User: A tyrosine on one of the target's loops stands out at this site, surrounded by side chains of a 72-residue minibinder. The target is a SprT-like domain-containing protein from Candidatus Curtissbacteria.

Target sequence: MRSDQWLEDKLDFLLRKYFANVKIKEPIEIKWGRNAKYRFGSIKLLKPRGLKFITKRSKPQKSIVTITSMFKDEKIPVAVVEYTIAHELCHYSHGFSSSNKRLFRHPHHGGVINQELTQRGAEELIAPFKTWLKSYRAKIRERRIKF

Starting binder: QEQVYPPPLFAGDPEEEREALAHFRQMAERFRGLPAGRELAEKIREYEAVGDDPHLMHEVLDLFNELDELAQ

This is the structural model for those sequences.
């Protein structure tokens, strides 16, 4: 099973390799989430609670990337996990553009994330992810039929 | 507070979305005795009535994921 440290090391690796030019305005943390079968990752901006968010001296907010614990299984290709993290990091980089929030509705239509990954030199992750996804869709459809 | 998700597995694929929603309805029925199961059923109906609202779909997925964890 892939550890928390393995996941943290992957975040650091991807930031250095593909996202070195992205301005990091708050710490980015990563964790394993629920065993989600239809949604593999997410990114959340966590704001300080209580009076701290009111004052200028409060510690900065943080971004939390959550990856499905289904990917702790080492049989899942590493590139699939890396693609999923990189996808969230693209959303992080777009967080300063309000017009990009609607891209979440039409990922196949726009192709914006895969275009950005390609521009960053991460296109090598796209094909392994798509290949795995095709196999995974077949597997999950078979399990939905079986009770 | 501000959470951004990638599109779900079935985004852009109407057949996969239909099959996923059928699975979500089955989960809601299985857990109809719990508030989360009834909430899931209601949220699915709301999503289908509004159509293509990503916020509603993510609420459906949140409820489904909660129940799916109990089912394991």
């Amino acid at each position: 099973m892939r550890s928390d440290q393995w996941l943290e090391d992957k975040l650091d690796f991807l930031l250095r390799k593909y996202f070195a030019n992205v301005k990091i305005k708050e710490p980015i943390e990563i964790k394993w989430g629920r065993n989600a079968k239809y949604r593999f990752g997410s990114i959340k901006l966590l704001k300080p609670r209580g009076l701290k968010f009111i004052t200028k001296r409060s510690k900065p907010q943080k971004s939390i990337v959550t990856i499905t614990s289904m990917f702790k299984d080492e049989k899942i290709p590493v590139a699939v996990v890396e693609y999923t993290i990189a996808h969230e990091l693209c959303h992080y980089s777009h967080g300063f553009s309000s017009s990009n929030k609607r891209l979440f509705r039409h990922p196949h239509h726009g192709g914006v994330i895969n275009q950005e990954l390609t521009q960053r030199g991460a296109e090598e992750l796209i094909a392994p992810f798509k290949t795995w996804l095709k196999s995974y869709r077949a597997k999950i459809r078979e399990r939905r039929i079986k009770f | 507070q501000e959470q951004v998700y990638p599109p779900p597995l079935f985004a852009g694929d109407p057949e996969e979305e239909r099959e996923a929603l059928a699975h979500f309805r089955q989960m809601a029925e299985r857990f109809r005795g719990l508030p989360a199961g009834r909430e899931l059923a209601e949220k699915i109906r709301e999503y289908e009535a509004v159509g293509d609202d990503p916020h509603l779909m993510h609420e459906v997925l949140d409820l489904f994921n909660e129940l799916d964890e109990l089912a394991q």

How are mutations to this binder judged?

Advisor: Each variant is compared with the incumbent, the best design so far. All structures and outcomes here come from computer prediction, not measurement.

User: D62, in the binder's third helix, forms a salt bridge with target R39. What does D62->P do?

Advisor: Predicted binding is weaker, and no reliable pose emerges. Proline removes the charge and probably disturbs the helix.

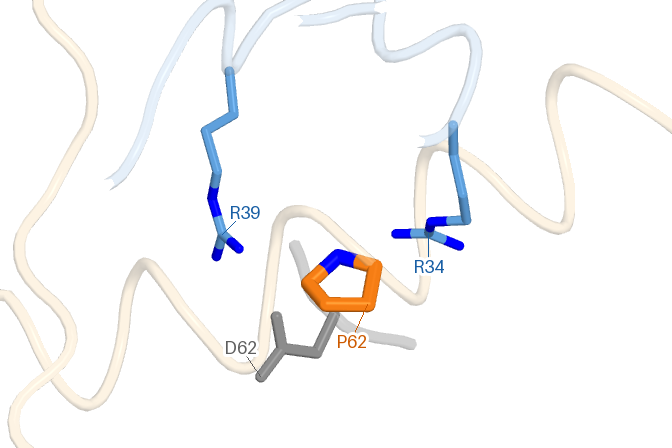
D62->P near target R34 and R39, with the old side chain gray, the new one orange and target residues blue. Only one of the repeated predictions is pictured each time, with dashes for its possible hydrogen bonds; the text goes by what most predictions agree on, which may be fewer bonds.

User: What about Q1->N, at the binder's tip, which grazes target L45 and L46?

Advisor: It is predicted to be tolerated, and the incumbent stays. N1 only brushes target L45 and K47, so little seems to depend on this side chain.

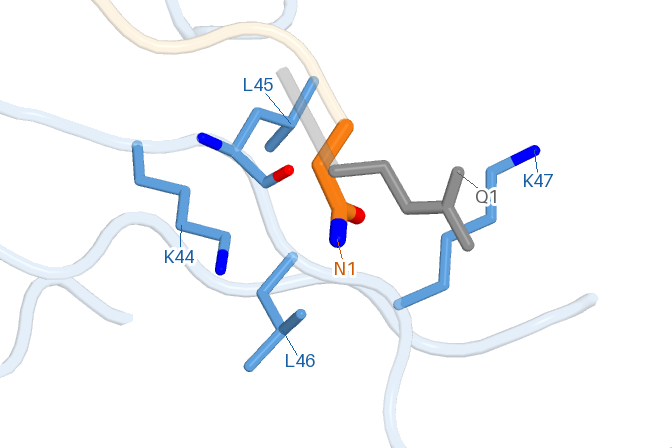
Q1->N beside target K44, L45, L46 and K47.

User: E16, in the first helix, pairs with target R141 and R144, and E69, in the third, with target R34. What of E16->R with E69->D?

Advisor: Computed binding goes down, with no trustworthy pose. An arginine facing arginines is probably repelled, though the shorter acid at 69 may contribute.

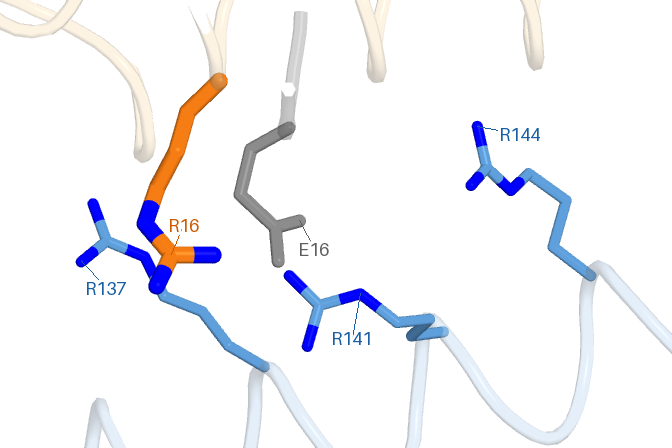
E16->R with target R137, R141 and R144.

User: L61, in the third helix, rests against target R39. How does L61->W fare with E69->K, at the partner of target R34?

Advisor: This is a far poorer predicted binder, and its placement is uncertain. Tryptophan may crowd the target loop and lysine may repel R34, but the pair cannot separate these effects.

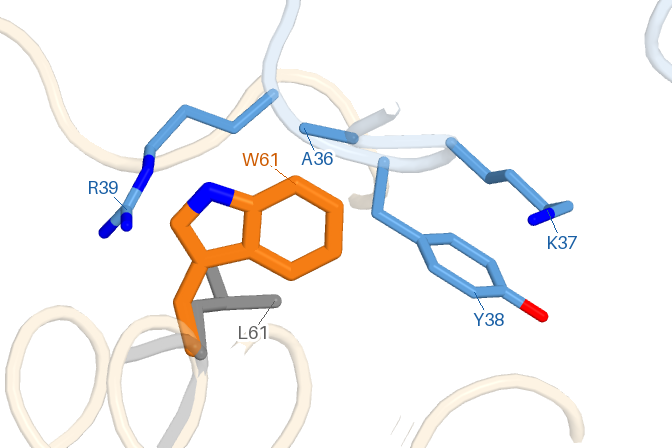
L61->W laid onto the earlier pose, with target A36, K37, Y38 and R39.

User: F64 lies against that tyrosine, target Y38, while the terminal Q72 skims target N35 and K37. What happens with F64->R and Q72->R?

Advisor: Predicted affinity decreases, and there is no dependable pose to inspect. Losing an aromatic neighbor of Y38 could hurt, as could adding positive charge near a basic loop.

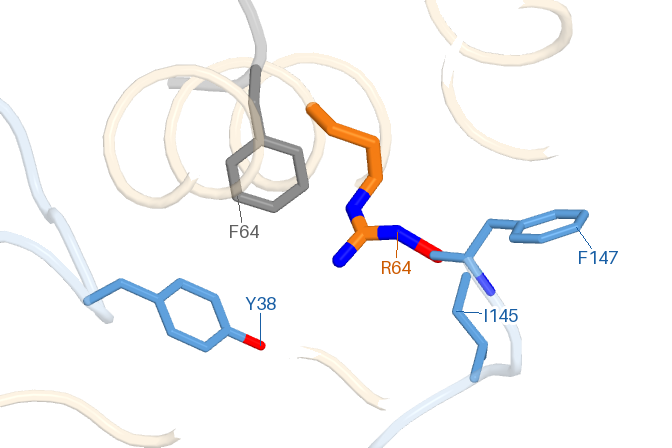
F64->R with target Y38, I145 and F147.

User: Binder loop residues A11 and D52 make no lasting contact with the target. What about A11->E with D52->Y?

Advisor: Predicted binding is much stronger, and this variant becomes the incumbent. In a shifted pose, E11 lies against target H109 and hydrogen-bonds to the backbone of G110, while its own backbone bonds to target R137. Y52 finds no steady partner, so E11 is the likelier cause, though it is not isolated.

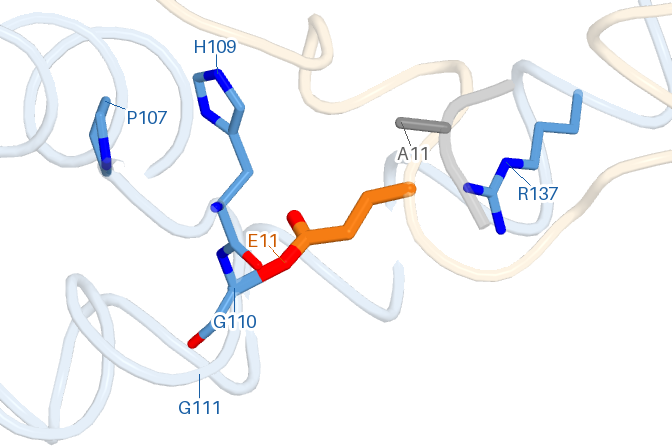
A11->E with target P107, H109, G110 and R137.

User: E19, in the first helix, forms salt bridges with target R141 and R144. Does E19->D matter?

Advisor: It is predicted to be damaging. D19 keeps the bridge to R141 but not to R144, and as the pose shifts, binder E11 loses target G110. The shorter acid apparently cannot span both arginines.

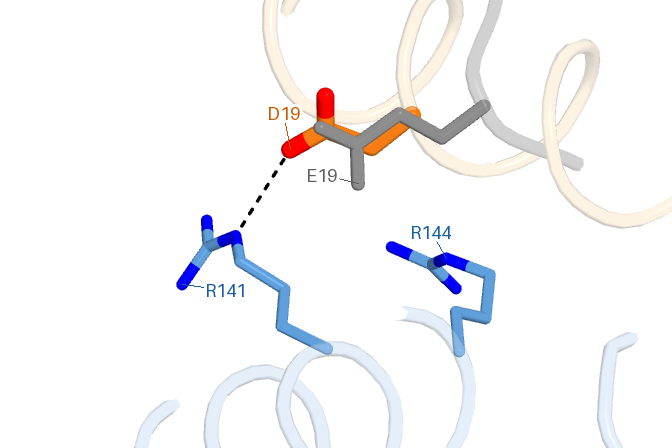
E19->D with target R141 and R144.

User: H23, in the same helix, hydrogen-bonds to target Y38 and touches R144. What if H23->W comes with E69->Q, at the bridge to target R34?

Advisor: The result is a poorer predicted binder. W23 spreads across target Y38, I140, R143, R144 and F147, but the hydrogen bond and the R34 bridge disappear and the pose moves. The extra packing may not repay those polar losses.

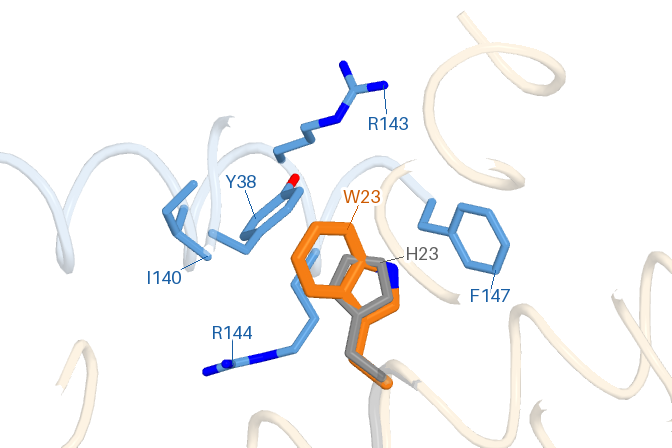
H23->W, with the old binder laid onto the new pose, near target Y38, I140, R144 and F147.

User: E16 now touches target R137 besides bridging R141 and R144. What does E16->F do?

Advisor: Predicted affinity increases, making this the incumbent. F16 gives up the bridges and nestles against target Y38, R137, I140 and R141. Arginine side chains offer greasy stems as well as charges, which probably suits the ring.

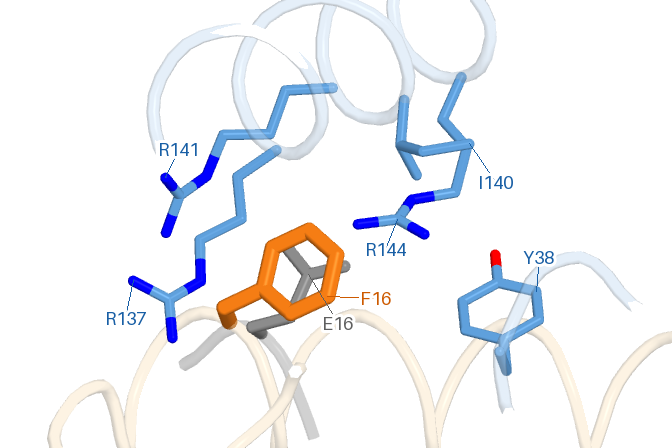
E16->F with target Y38, R137, I140, R141 and R144.

User: Loop residue L9 sits among target Y38, F40, L133 and Y136, while A41, in the second helix, has no regular target contact. What of L9->F with A41->E?

Advisor: Computed binding goes down sharply. F9 keeps those neighbors and E41 stays clear of the target, but the pose shifts and binder Y5 loses target H94. The ring may be too bulky here, although an effect of E41 on the fold cannot be excluded.

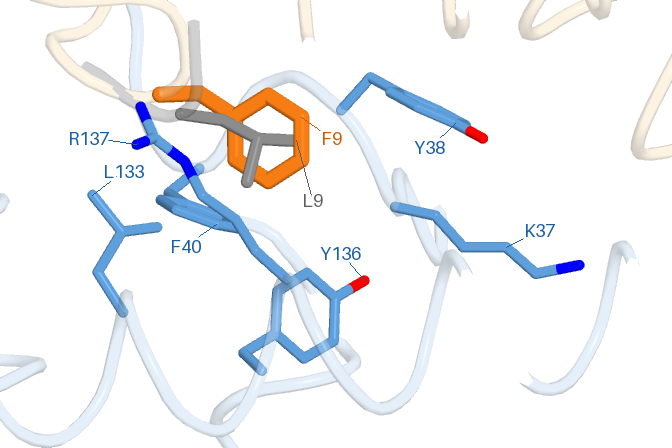
L9->F with target Y38, F40, L133, Y136 and R137.

User: And L61->W alone, replacing the leucine against target R39?

Advisor: Predicted binding is far weaker. W61 touches target Y38 and R39 and bonds to the Y38 backbone, while binder L9 loses target L133. The contacts hardly explain so large a drop, but tryptophan alone could account for the earlier result with E69->K.

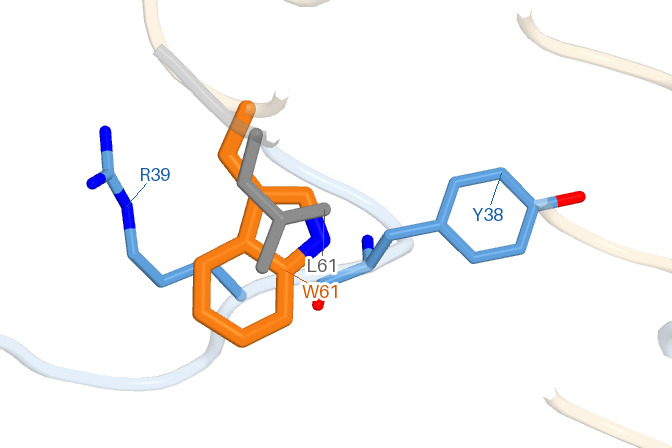
L61->W with target Y38 and R39.

User: P7, in the binder's strand, only grazes target Y38. What about P7->F?

Advisor: It is predicted to be advantageous and is carried forward. F7 forms backbone hydrogen bonds with target F40 and G41, and its ring settles among target Y83, T84, H87 and F129. The pose shifts, and binder Q3 pairs with target L45. Phenylalanine likely helps by filling a pocket and supplying the backbone NH that proline lacks.

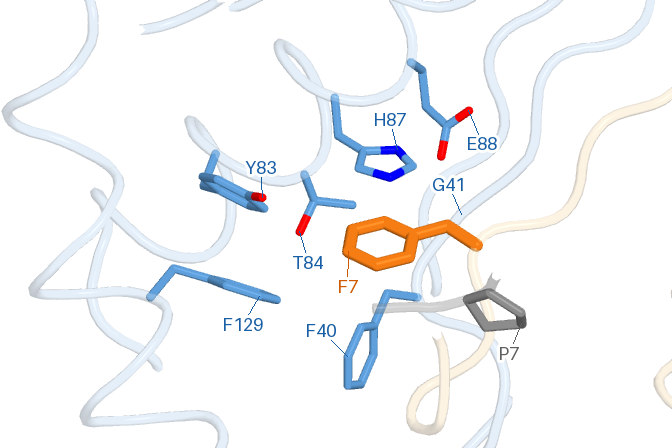
P7->F with target F40, G41, Y83, T84, H87 and F129.

User: Given that pairing of Q3 with target L45, and the bridge from D62 to target R39, how do Q3->S and D62->W fare together?

Advisor: Predicted affinity decreases steeply. S3 trades L45 for a backbone bond to target S97, and W62 merely brushes target R34. Losing the R39 bridge is a plausible cause, though the mutations are not separated.

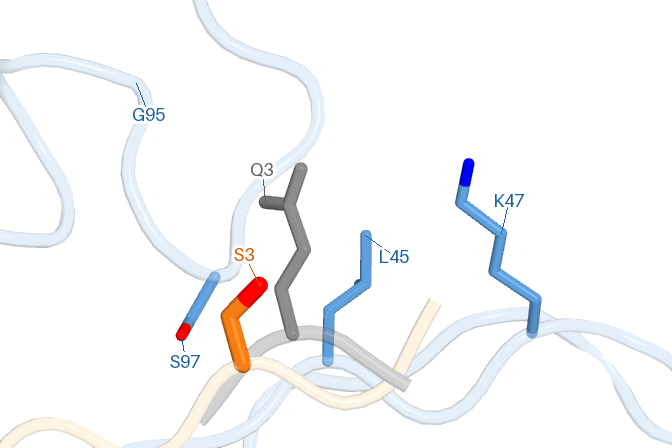
Q3->S with target L45, K47, G95 and S97.

User: Loop residue F10 now has only a glancing contact with target R137. What does F10->H do?

Advisor: It gives a much poorer predicted binder. H10 touches R137 just as lightly, yet binder E2 loses target K44 and Q3 loses its bond to target L45. Local contacts don't explain this; perhaps phenylalanine supports the binder's own loop.

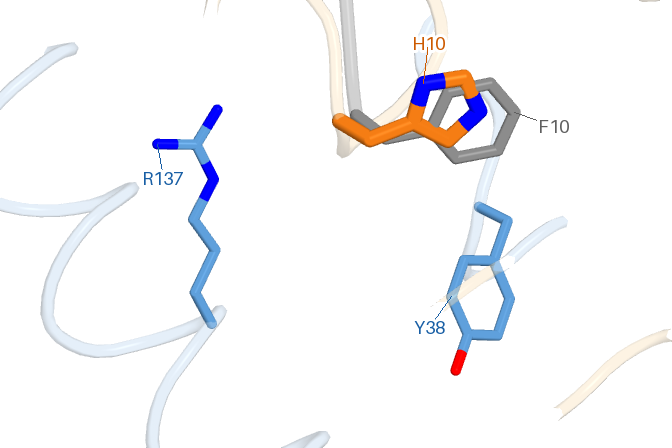
F10->H with target Y38 and R137.

User: What about Q3->P, at the strand position paired with target L45?

Advisor: Computed binding is about unchanged, so the incumbent stays. P3 also trades L45 for target S97, while binder E2 switches from target K44 to K47. This end seems adaptable, which casts more suspicion on D62->W in the earlier pair.

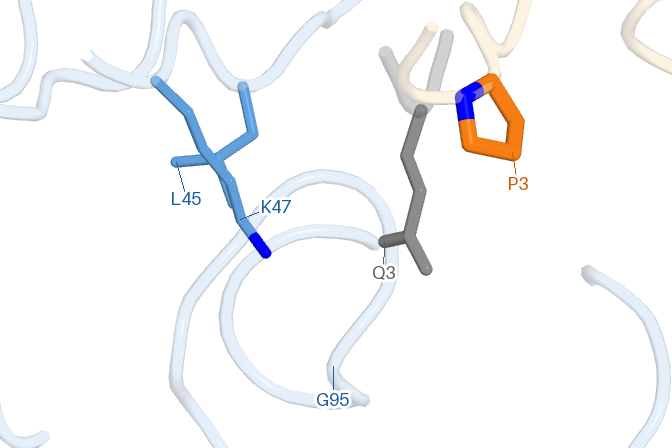
Q3->P with target L45, K47 and G95.

User: Y52 still has no steady target partner. What happens on reverting it, Y52->D?

Advisor: Predicted affinity holds roughly level, and the incumbent keeps Y52. D52 only skims target H106. That supports A11->E as the source of their joint gain.

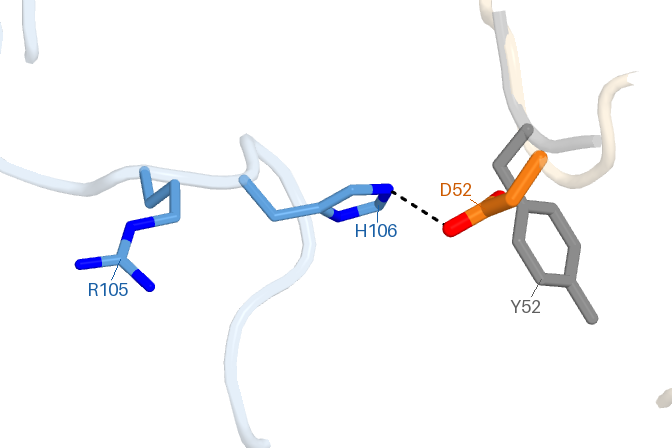
Y52->D with target R105 and H106.

User: L9 touches target Y38, F40, Y136, R137 and I140, and F16 lies against target R137, I140, R141 and R144. What of L9->A with F16->E?

Advisor: This is a better predicted binder and becomes the incumbent. A9 touches fewer residues but keeps its backbone bonds to Y38 and R137, and E16 regains its bridges to R141 and R144. Since phenylalanine was favored at 16 earlier, either the smaller residue at 9 drives the gain or the preference at 16 has changed with its surroundings.

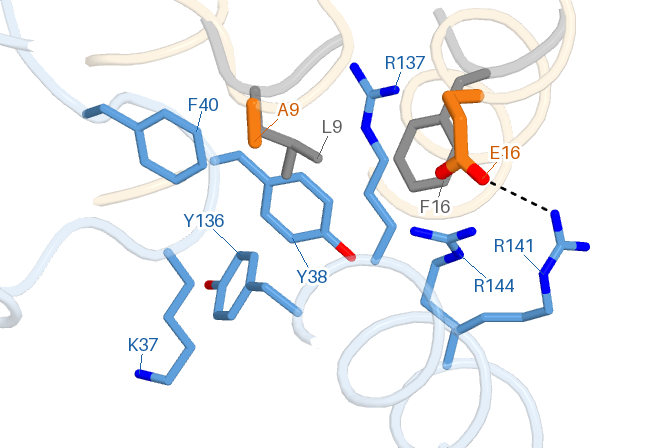
L9->A and F16->E with target Y38, F40, R137, R141 and R144.

User: Y52 now leans on target P107, and D62 still bridges target R39. What about Y52->F with D62->E?

Advisor: The pair is predicted to be tolerated, without displacing the incumbent. F52 moves to target R105, and E62 bridges both target R34 and R39, while binder H58 loses its hydrogen bonds to R39. Gains and losses may cancel.

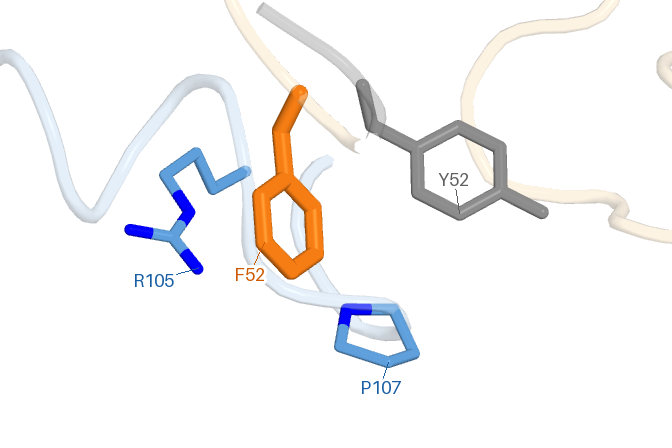
Y52->F with target R105 and P107.

User: Which design is best overall?

Advisor: The one carrying P7->F, L9->A, A11->E and D52->Y, with E16 restored. Its predicted binding is far stronger than the starting design's, and its interface is modelled with confidence.

Final binder: QEQVYPFPAFEGDPEEEREALAHFRQMAERFRGLPAGRELAEKIREYEAVGYDPHLMHEVLDLFNELDELAQ

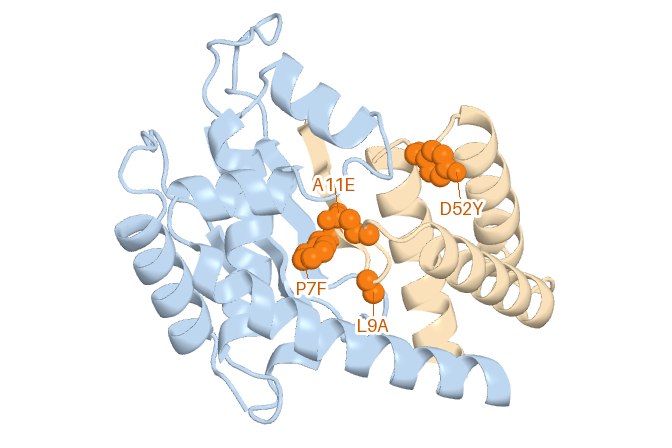
The final complex, with the target pale blue, the binder pale orange and side chains that differ from the start as orange spheres.

User: So what does this target want from a binder?

Advisor: The predictions favor a strand paired with the target's backbone along F40 to L45, with an aromatic ring at binder position 7 in the pocket by target Y83, H87 and F129. Alanine suits position 9, at least alongside E16. Glutamate appears to suit 11, where it ends up hydrogen-bonded to target H87.

Target Y38 is enclosed by binder A9, A20, H23, F24, L61 and F64. Around it, acids meet the target's basic residues: binder E16 and the full-length E19 face R141 and R144, D62 faces R39 and D68 faces K37. Position 16 can also take phenylalanine, and 62 glutamate.

Binder positions 1, 3 and 52 look permissive. The predictions disfavor tryptophan at 61, histidine at 10, aspartate at 19 and proline at 62. On the less certain evidence of paired mutations, they also argue against bulkier rings at 9 and 23, losing the acid at 62 or 69, and placing positive charge opposite the target's arginines and lysines.